The target is a DUF222 domain-containing protein from Microbacterium, possibly just one domain of it.

Target sequence: MNTTTPGNPDSIVARDHLEDVVDRLADVVDGLLKGHEEVSCMLEFDQAEALAEVLYAGHHADAAARLMHRWVLTEPDWNDDPEQAATARSWLAISVAPSELDDLDG

Starting antibody Fv, numbered sequentially along each chain: VH: EVQLVQSGAEVKKPGSSVKVSCKASGYTFTKYHMNWVRQAPGQGLEWMGEIDPGSGEAFYAQKFQGRVTITADKSTSTAYMELSSLRSEDTAVYYCARNLVKGPLGGGFAYWGQGTTVTVSS VL: DIQMTQSPSSLSASVGDRVTITCRISENKYGNIAWYQQKPGKAPKLLIYAATSLEDGVPSRFSGSGSGTDFTLTISSLQPEDFATYYCQHIERGSSTFGQGTKLEIK

Predicted complex (target, then binder):
């Protein structure tokens, strides 16, 4: 996060709290995905993307990529819309090997 | 059709500032980050910074931190890049470029303005 | 800051040749790799995003590969219109870095 410099006590406290709650969100998302593969298929793309963006902003880019990867694996028409597909691939590229990305094109 | 139209060429003296505009059309301006890239004659591409026009949050390459200001006007769908304390080595073509996809990852810069030549000479 | 080293800096090739351009980044923790083609006097054109994904409208002779810190753009059979300068790019939230470019010239 390059746009805010610590130096205001209220800003420092608010940022620490946000990081803490996003840390907890990342744990919850990973836990749900590990034990409940069906949870990701209940999400629409916009919902999955919104979660990924929050996780990424909170310094959990790997969790964001894992969420998006699970969504792609459970959504049979993820590749139908070109912009949706490009967005999904961009998230997956953070932590998924390029050979695995090629396999998704299937 | 996505279009990025930049302001015209500028000739500037050392020590002055330049402000280049980039008017976007054909898409929802606030959904995609806008980037600024420059290219000096015979040289490679150099990323200067980006802005999220929805929030107004801007990010800058370390080299330009303190000299560049990137802003966006949602009402006119226009992004701006202002570079201050100009030197002769700032002579370059300046491009605005939009990310391929929404959000901060962007996927690469799919749409580019036509470029604005800025010449800094005494 | 991410450092991007592109090789070779220039390359001579004939129509029909297989061409490989390599890009190494100092680290790749939270980002994507893109490849661009640029012809003189023109803005760059996006070829590849997410390291391996072909942008819409780009000929299939272009492909991207690699992982971690080492990435490659390949042109399987060079065409006359492919003589240009090629750039790799690393993109992460709030930061981006271009390689220094590879000029591909006709032999």
């Amino acid at each position: 996060m390059n746009t805010t410099t610590p130096g205001n006590p209220d800003s420092i406290v608010a940022r620490d709290h946000l990081e803490d709650v996003v840390d907890r969100l990342a744990d919850v998302v990973d836990g749900l995905l590990k034990g409940h593969e069906e949870v990701s298929c209940m999400l629409e793309f916009d919902q999955a993307e919104a979660l990924a963006e929050v996780l990424y902003a909170g310094h959990h880019a790997d969790a964001a990529a894992r969420l998006m990867h699970r969504w792609v694996l459970t959504e049979p028409d993820w590749n139908d819309d070109p912009e949706q597909a490009a967005t999904a691939r961009s998230w997956l590229a953070i932590s998924v090997a390029p050979s695995e990305l090629d396999d998704l094109d299937g | 059709e996505v279009q990025l139209v930049q302001s015209g060429a500028e000739v500037k003296k050392p020590g002055s500032s330049v402000k280049v505009s980039c008017k976007a059309s054909g898409y929802t301006f606030t959904k995609y980050h806008m980037n600024w890239v420059r290219q000096a004659p015979g040289q490679g591409l150099e990323w200067m910074g980006e802005i999220d026009p929805g929030s107004g949050e801007a990010f800058y390459a370390q080299k330009f931190q303190g000299r560049v200001t990137i802003t966006a006007d949602k009402s006119t769908s226009t992004a701006y890049m202002e570079l201050s304390s100009l030197r002769s080595e700032d002579t370059a073509v300046y491009y605005c470029a939009r990310n391929l996809v929404k959000g901060p990852l962007g996927g690469g810069f799919a749409y580019w303005g036509q470029g604005t030549t800025v010449t800094v000479s005494s | 800051d991410i450092q991007m080293t592109q090789s070779p800096s220039s390359l001579s090739a004939s129509v029909g040749d297989r061409v490989t351009i390599t890009c190494r980044i100092s680290e790749n923790k939270y980002g994507n790799i893109a490849w661009y083609q640029q012809k003189p006097g023109k803005a760059p054109k996006l070829l590849i995003y997410a390291a391996t994904s072909l942008e819409d409208g780009v000929p299939s002779r272009f492909s991207g590969s690699g992982s971690g810190t080492d990435f490659t753009l390949t042109i399987s059979s060079l065409q006359p219109e492919d003589f240009a300068t090629y750039y790799c790019q690393h993109i992460e939230r709030g930061s981006s870095t271009f390689g220094q470019g590879t000029k591909l010239e006709i032999k």

All structures and effects on binding described here are computed predictions, not measurements.

## Design 1

Q: Would a design with VH G107R and VL G94S be preferred over the baseline, the best design so far?

A: No, the baseline is predicted to bind far better. VH Gly107 in CDR-H3 only grazes target Ser90, and VL Gly94 has no steady contact. The variant cannot be placed reliably on the target, perhaps because one of these loops needs glycine's small size or flexibility.

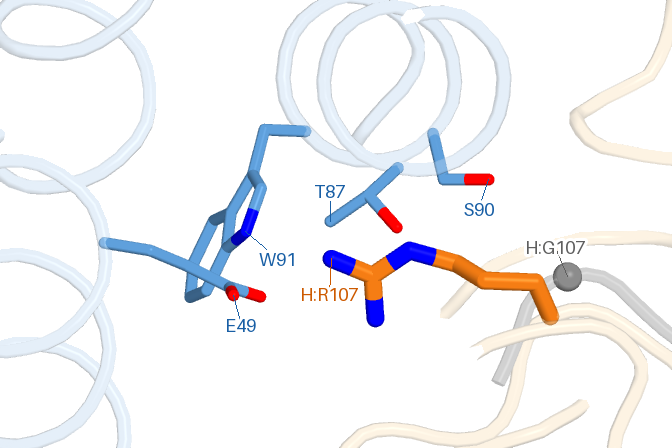
VH G107R near target Glu49, Thr87, Ser90 and Trp91, with the old side chain gray, the new one orange and target residues blue. Dashes in these pictures mark polar contacts in a single prediction; the text goes by what most predictions agree on, which may be fewer bonds.

## Design 2

Q: True or false: VL Y49N with VL A51I binds less tightly than the baseline.

A: True, as predicted. Framework VL Tyr49 rests against target Ala86, while VL Ala51 in CDR-L2 makes no steady contact. Losing the aromatic ring may remove useful packing, but the variant's pose is too uncertain to tell.

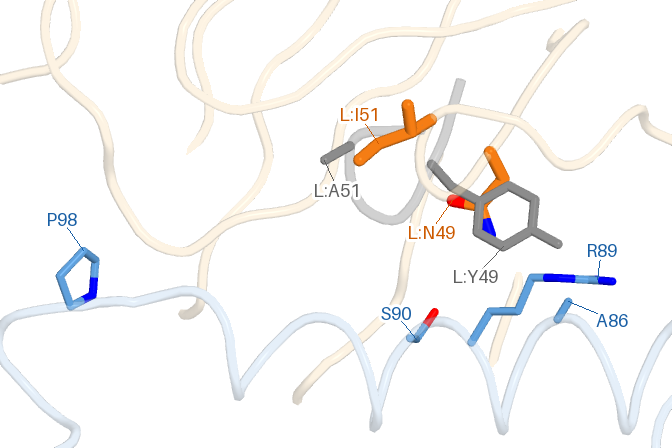
VL Y49N and A51I near target Ala86, Arg89, Ser90 and Pro98.

## Design 3

Q: Is binding preserved, improved or reduced following VH F59L and VL S53W?

A: Preserved, in the prediction. VH position 59 in CDR-H2 has no steady contact with either side chain. VL Trp53 in CDR-L2 lies against target Arg89, which serine only brushes, but this brings no net gain. The baseline stays.

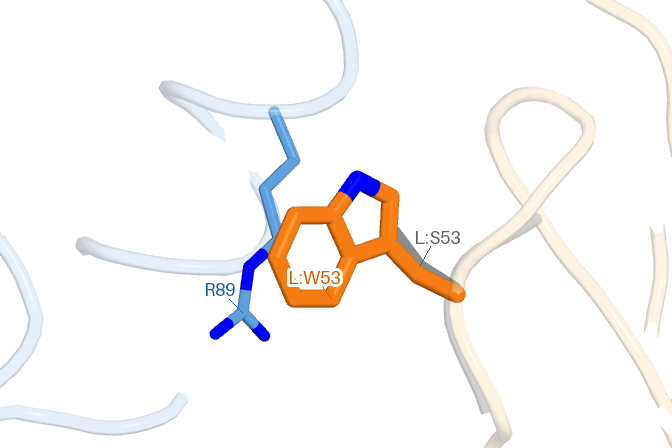
VL S53W beside target Arg89.

## Design 4

Q: Do VH K102R and VL R93Q weaken or strengthen binding?

A: They are predicted to strengthen it, and both join the baseline. VH Lys102 in CDR-H3 barely reaches target Glu49 and Glu83, whereas arginine's broad charged tip forms salt bridges with target Asp46 and Glu49. In CDR-L3, VL Gln93 only grazes target Tyr56, losing the packing and backbone hydrogen bond that arginine makes there. The salt bridges could explain the gain, but neither swap is tested alone.

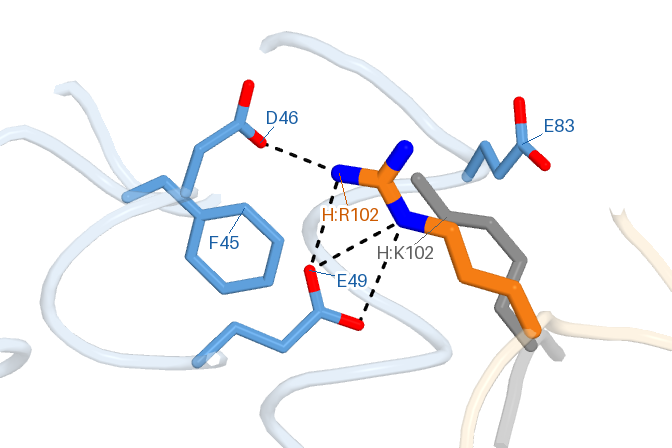
VH K102R among target Phe45, Asp46, Glu49 and Glu83.

## Design 5

Q: How would VH R102P and VL Q93P change the interaction?

A: They would be expected to weaken it, and no dependable pose emerges. Proline cannot make VH Arg102's salt bridges. At VL position 93, next to target Tyr56, it restricts the backbone and removes its amide hydrogen. Either change could contribute.

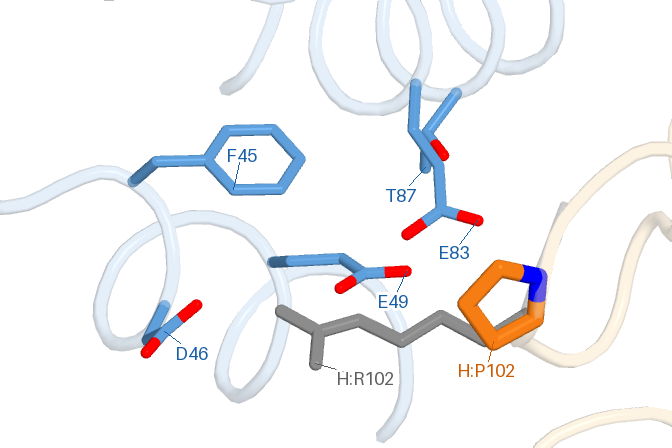
VH R102P near target Asp46, Glu49 and Glu83.

## Design 6

Q: Would a design with VH V101I, VH P104I and VL Y30N be preferred over the baseline?

A: Yes, it is predicted to bind better, and all three swaps carry forward. VH Ile101 keeps valine's packing on target Ala86 and Thr87. VH Ile104 loses proline's contact with target Trp91 but still sits against Glu53 and Tyr56. It adds a backbone hydrogen bond to Glu53, which proline cannot donate. In CDR-L1, VL Asn30 keeps tyrosine's contact with target Ala61 and trades packing on Tyr56 for a backbone hydrogen bond to it. The credit cannot be divided.

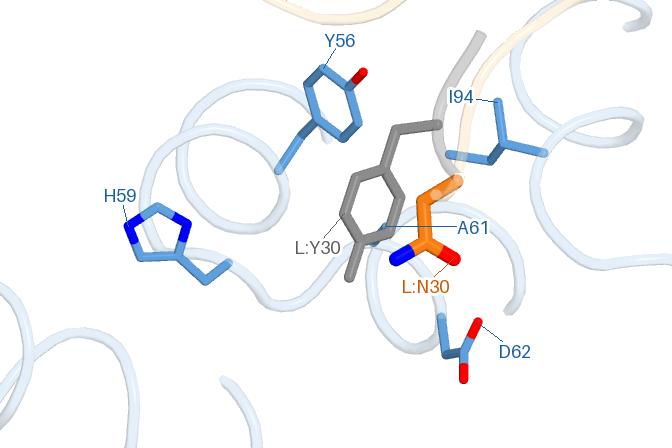
VL Y30N near target Tyr56, Ala61, Asp62 and Ile94.

## Design 7

Q: True or false: VH G103S with VL A50V binds less tightly than the baseline.

A: True, and the predicted loss is large. VH Gly103 skims target Glu53, and VL Ala50 nestles against target Arg89. The variant has no reliable pose. Both swaps add bulk, so crowding or a reshaped CDR-H3 is plausible.

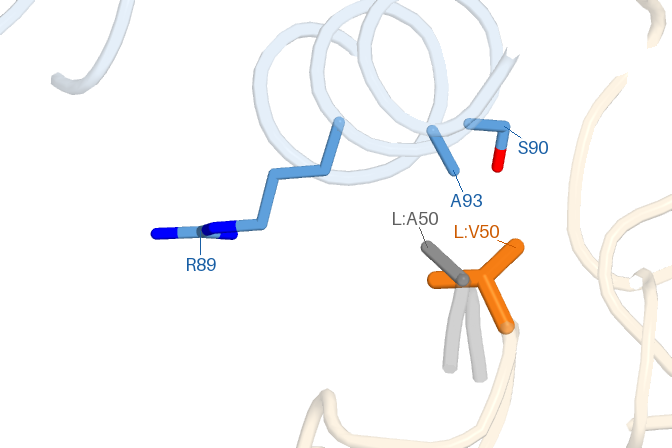
VL A50V near target Arg89, Ser90 and Ala93.

## Design 8

Q: Is binding preserved, improved or reduced following VL A51K and VL E92P?

A: Improved, by prediction, making this the new baseline. Unlike alanine, VL Lys51 reaches target Ala93, packing against it and hydrogen bonding to its backbone. VL position 92 only brushes target Tyr56 before and after, so proline may act through loop shape or removal of a negative charge. VL Asn30 shifts its hydrogen bond from target Tyr56 to Asp62, and VL Asn32 loses packing on target Ser90. Which change matters most is unresolved.

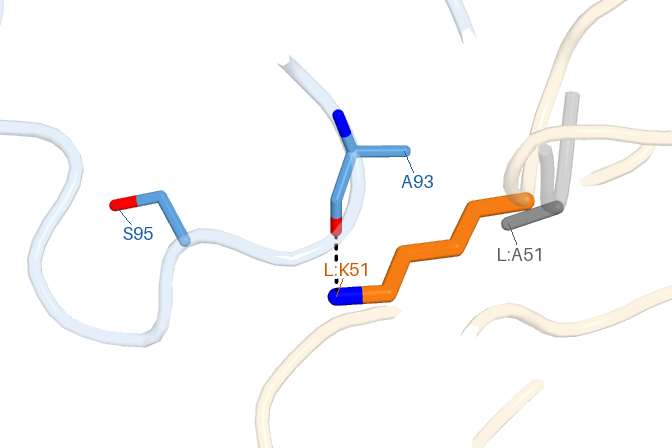
VL A51K beside target Ala93 and Ser95.

## Design 9

Q: Do VH R102K and VH I104R weaken or strengthen binding?

A: They weaken predicted binding. VH Lys102 loses both salt bridges, and VH Arg104 keeps target Tyr56 but loses the packing and backbone bond with Glu53. VL Asn30 also loses hydrogen bonds to target Asp62 and the Ile94 backbone, though VL Gln93 gains one to the backbone of target Tyr56. Positive charge alone seems insufficient near this acidic patch.

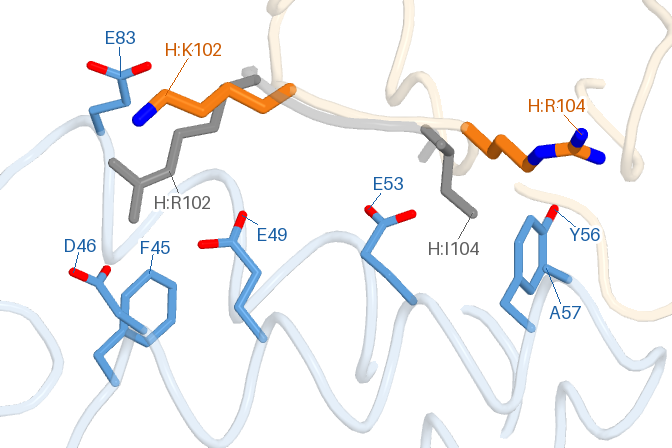
VH R102K and I104R near target Asp46, Glu49, Glu53 and Tyr56.

## Design 10

Q: How would VH Y32D and VH I101W change the interaction?

A: They would be expected to weaken it sharply, leaving no trustworthy pose. VH Tyr32 in CDR-H1 packs and hydrogen bonds with target Glu83, which could repel aspartate. Tryptophan may also be too bulky for VH Ile101's place against target Ala86 and Thr87.

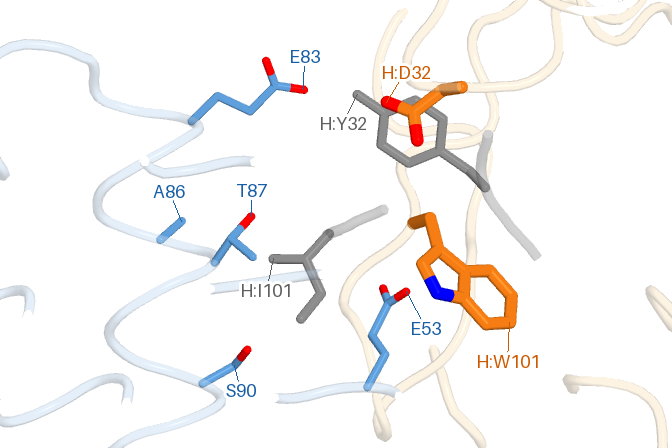
VH Y32D and I101W near target Glu83, Ala86 and Thr87.

## Design 11

Q: Would a design with VH R98D, VL N32H and VL Y49V be preferred over the baseline?

A: No, it is predicted to bind far worse, and its placement is uncertain. In the baseline, VL Asn32 hydrogen bonds to the backbone of target Ser90. VL Tyr49 covers target Ala86 and Arg89 and hydrogen bonds to the latter, which valine's side chain cannot do. VH Arg98 has no steady contact, but reversing its charge could unsettle the base of CDR-H3.

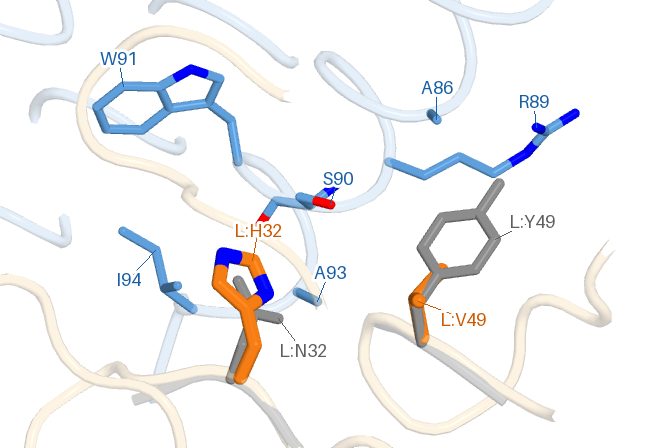
VL Y49V and N32H, laid onto the baseline's pose, near target Ala86, Arg89 and Ser90.

## Design 12

Q: True or false: VH I101H with VL A50T binds less tightly than the baseline.

A: True, by a wide predicted margin. VH His101 keeps isoleucine's packing and adds a hydrogen bond to target Ser90, while VL position 50 shifts its contact from target Arg89 to Ser90. VL Asn30 regains its backbone bond to target Tyr56 but loses Asp62 and Ile94 as hydrogen-bond partners, and VL Asn32 loses its bond to target Ser90. The larger side chains may displace CDR-L1.

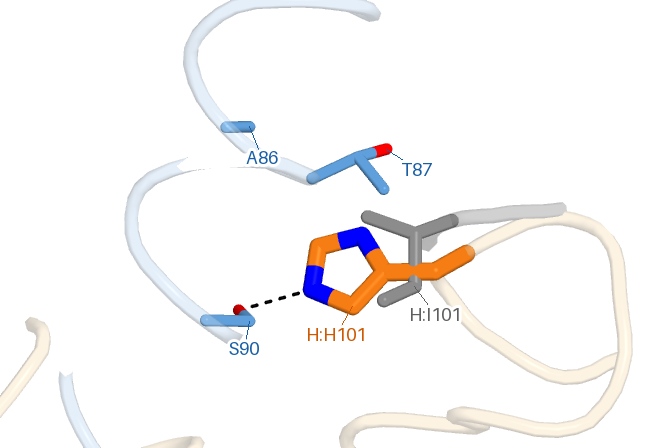
VH I101H beside target Ala86, Thr87 and Ser90.

## Design 13

Q: Is binding preserved, improved or reduced following VH Y32T and VL K51R?

A: Preserved, according to the prediction, so the baseline stays. VH Thr32 loses tyrosine's contacts with target Glu83. VL Arg51 keeps lysine's hold on target Ala93 and adds a salt bridge to target Asp102, while VL Asn32 regains packing on target Ser90. These changes may cancel, or each may matter little.

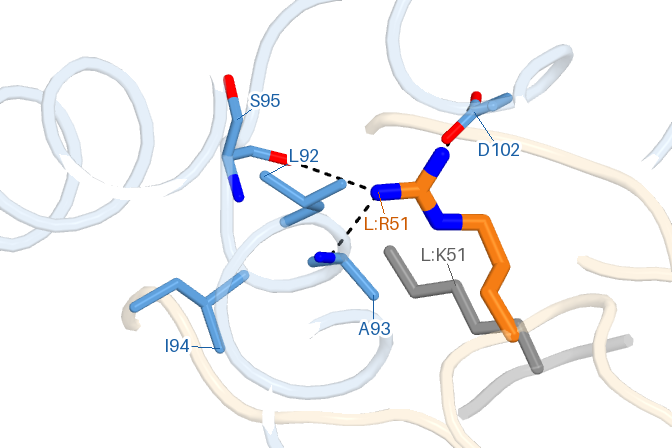
VL K51R near target Ala93 and Asp102.

## Design 14

Q: Do VH R102P and VL K51A weaken or strengthen binding?

A: Neither; predicted binding is steady, and the baseline is kept. VH Pro102 gives up the salt bridges and leans on target Glu83. VL Ala51 loses target Ala93, while VL Asn32 gains packing on target Ser90. Neither long basic side chain appears essential here, despite the contacts each makes.

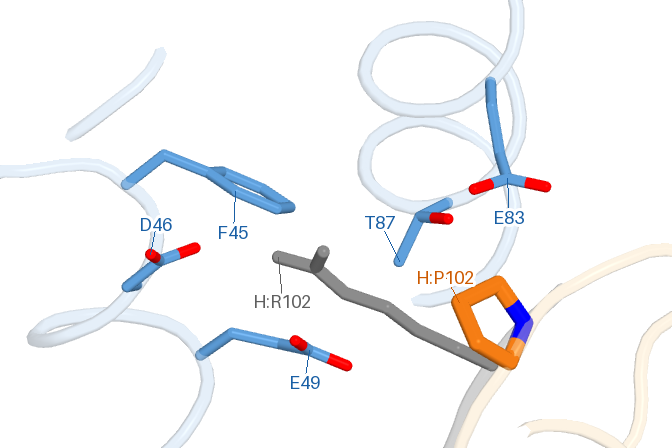
VH R102P near target Asp46, Glu49 and Glu83.

## Design 15

Q: How would VH R102V, VL N30L and VL N32T change the interaction?

A: They would be expected to weaken it greatly. VH Val102 loses the salt bridges and only grazes target Glu53. VL Leu30 loses asparagine's hydrogen bonds and barely meets target Ala61 and Ile94. VL Thr32 loses the bond to target Ser90 and just brushes Ala93. Since Design 14 manages without the salt bridges, the lost CDR-L1 bonds are likely suspects, though valine itself may fit poorly.

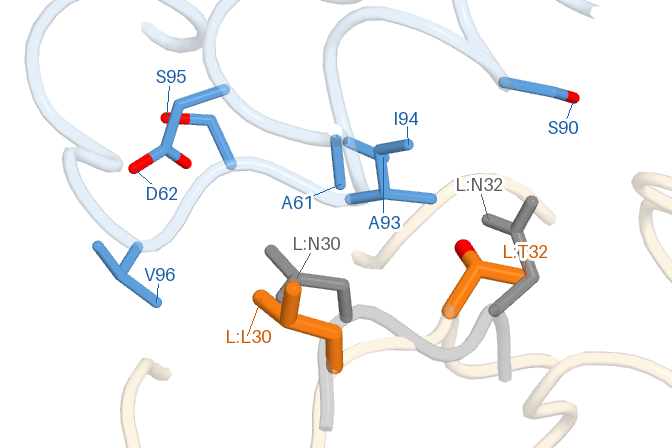
VL N30L and N32T near target Asp62, Ser90 and Ile94.

## Design 16

Q: Would a design with VH R102P and VL Q93L be preferred over the baseline?

A: No; neither is predicted to bind better. VH Pro102 again trades the salt bridges for packing on target Glu83. VL Leu93 keeps the packing and backbone bond that glutamine makes with target Tyr56 in this baseline. VL Asn30 adds a backbone bond to that tyrosine, and VL Asn32 packs on target Ser90. This hints that VL Pro93 caused Design 5's loss, although that baseline differs.

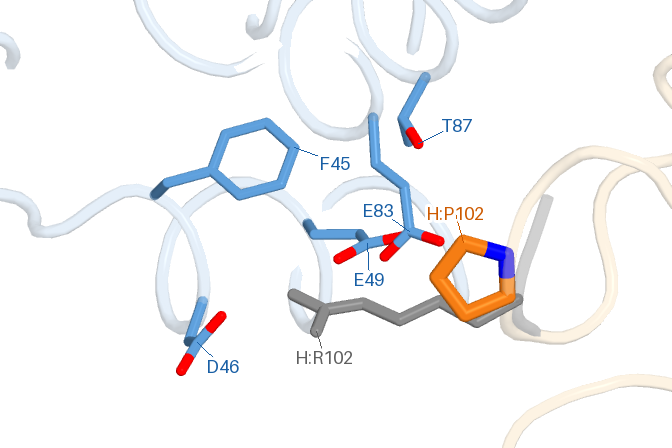
VH R102P beside target Asp46, Glu49, Glu83 and Thr87.

## Design 17

Q: True or false: VH G103K with VL S53H binds less tightly than the baseline.

A: True, with a large predicted loss. VL His53 gains packing and a hydrogen bond with target Arg89, while VH Lys103, like glycine, only skims target Glu53. VH Ile104 loses its backbone bond to that glutamate, and VL Asn30 loses its bonds to target Asp62 and Ile94. Together with Design 7, this suggests that CDR-H3 needs glycine here to hold its shape.

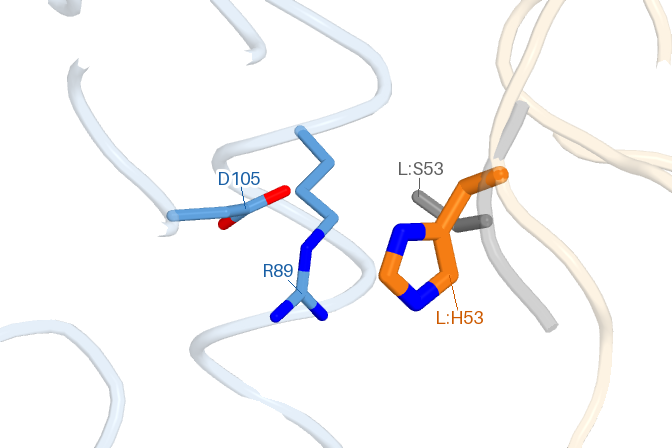
VL S53H near target Arg89 and Asp105.

## What the target wants

Design 8 is the best overall, predicted to bind far better than the start and with a confidently modelled interface. It carries VH V101I, K102R and P104I and VL Y30N, A51K, E92P and R93Q.

Final sequence: VH: EVQLVQSGAEVKKPGSSVKVSCKASGYTFTKYHMNWVRQAPGQGLEWMGEIDPGSGEAFYAQKFQGRVTITADKSTSTAYMELSSLRSEDTAVYYCARNLIRGILGGGFAYWGQGTTVTVSS VL: DIQMTQSPSSLSASVGDRVTITCRISENKNGNIAWYQQKPGKAPKLLIYAKTSLEDGVPSRFSGSGSGTDFTLTISSLQPEDFATYYCQHIPQGSSTFGQGTKLEIK

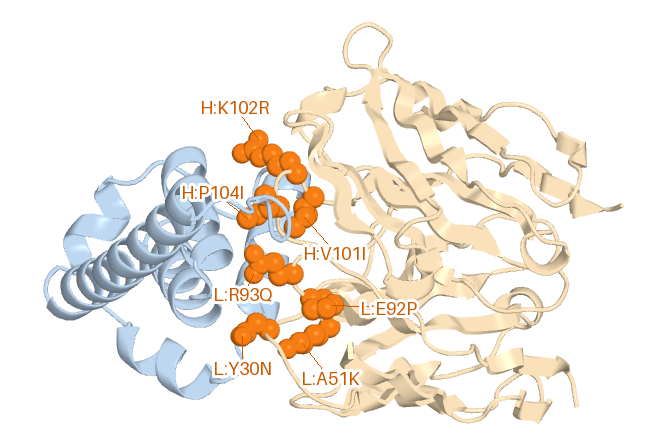
The final complex, with the target pale blue, the binder pale orange and side chains that differ from the start as orange spheres.

The predictions favor aliphatic CDR-H3 side chains against the target's helices: VH Ile101 on Ala86 and Thr87, VH Ile104 on Glu53 and Tyr56, and VH Leu105 on Tyr56, Ser90, Trp91 and Ile94. They also favor small polar groups in CDR-L1, with VL Asn30 bonding to target Asp62 and the Ile94 backbone, and VL Asn32 to the Ser90 backbone. Target Arg89 is well served by aromatic VL Tyr49 and small VL Ala50.

Other positions allow more choice. VH 102 accepts arginine for target Asp46 and Glu49, or proline against Glu83. VL 51 accepts lysine, arginine or alanine, and VL 93 takes glutamine or leucine beside target Tyr56.

Although no swap is tested alone, the predictions argue against replacing VH Gly103 or Gly107, enlarging VL Ala50, removing VL Tyr49 or the CDR-L1 asparagines, or placing a ring at VH 101. They also discourage proline at VL 93 and an acid at VH 32 facing target Glu83. An extra contact offers little if it comes with the loss of the hydrogen bonds already in place.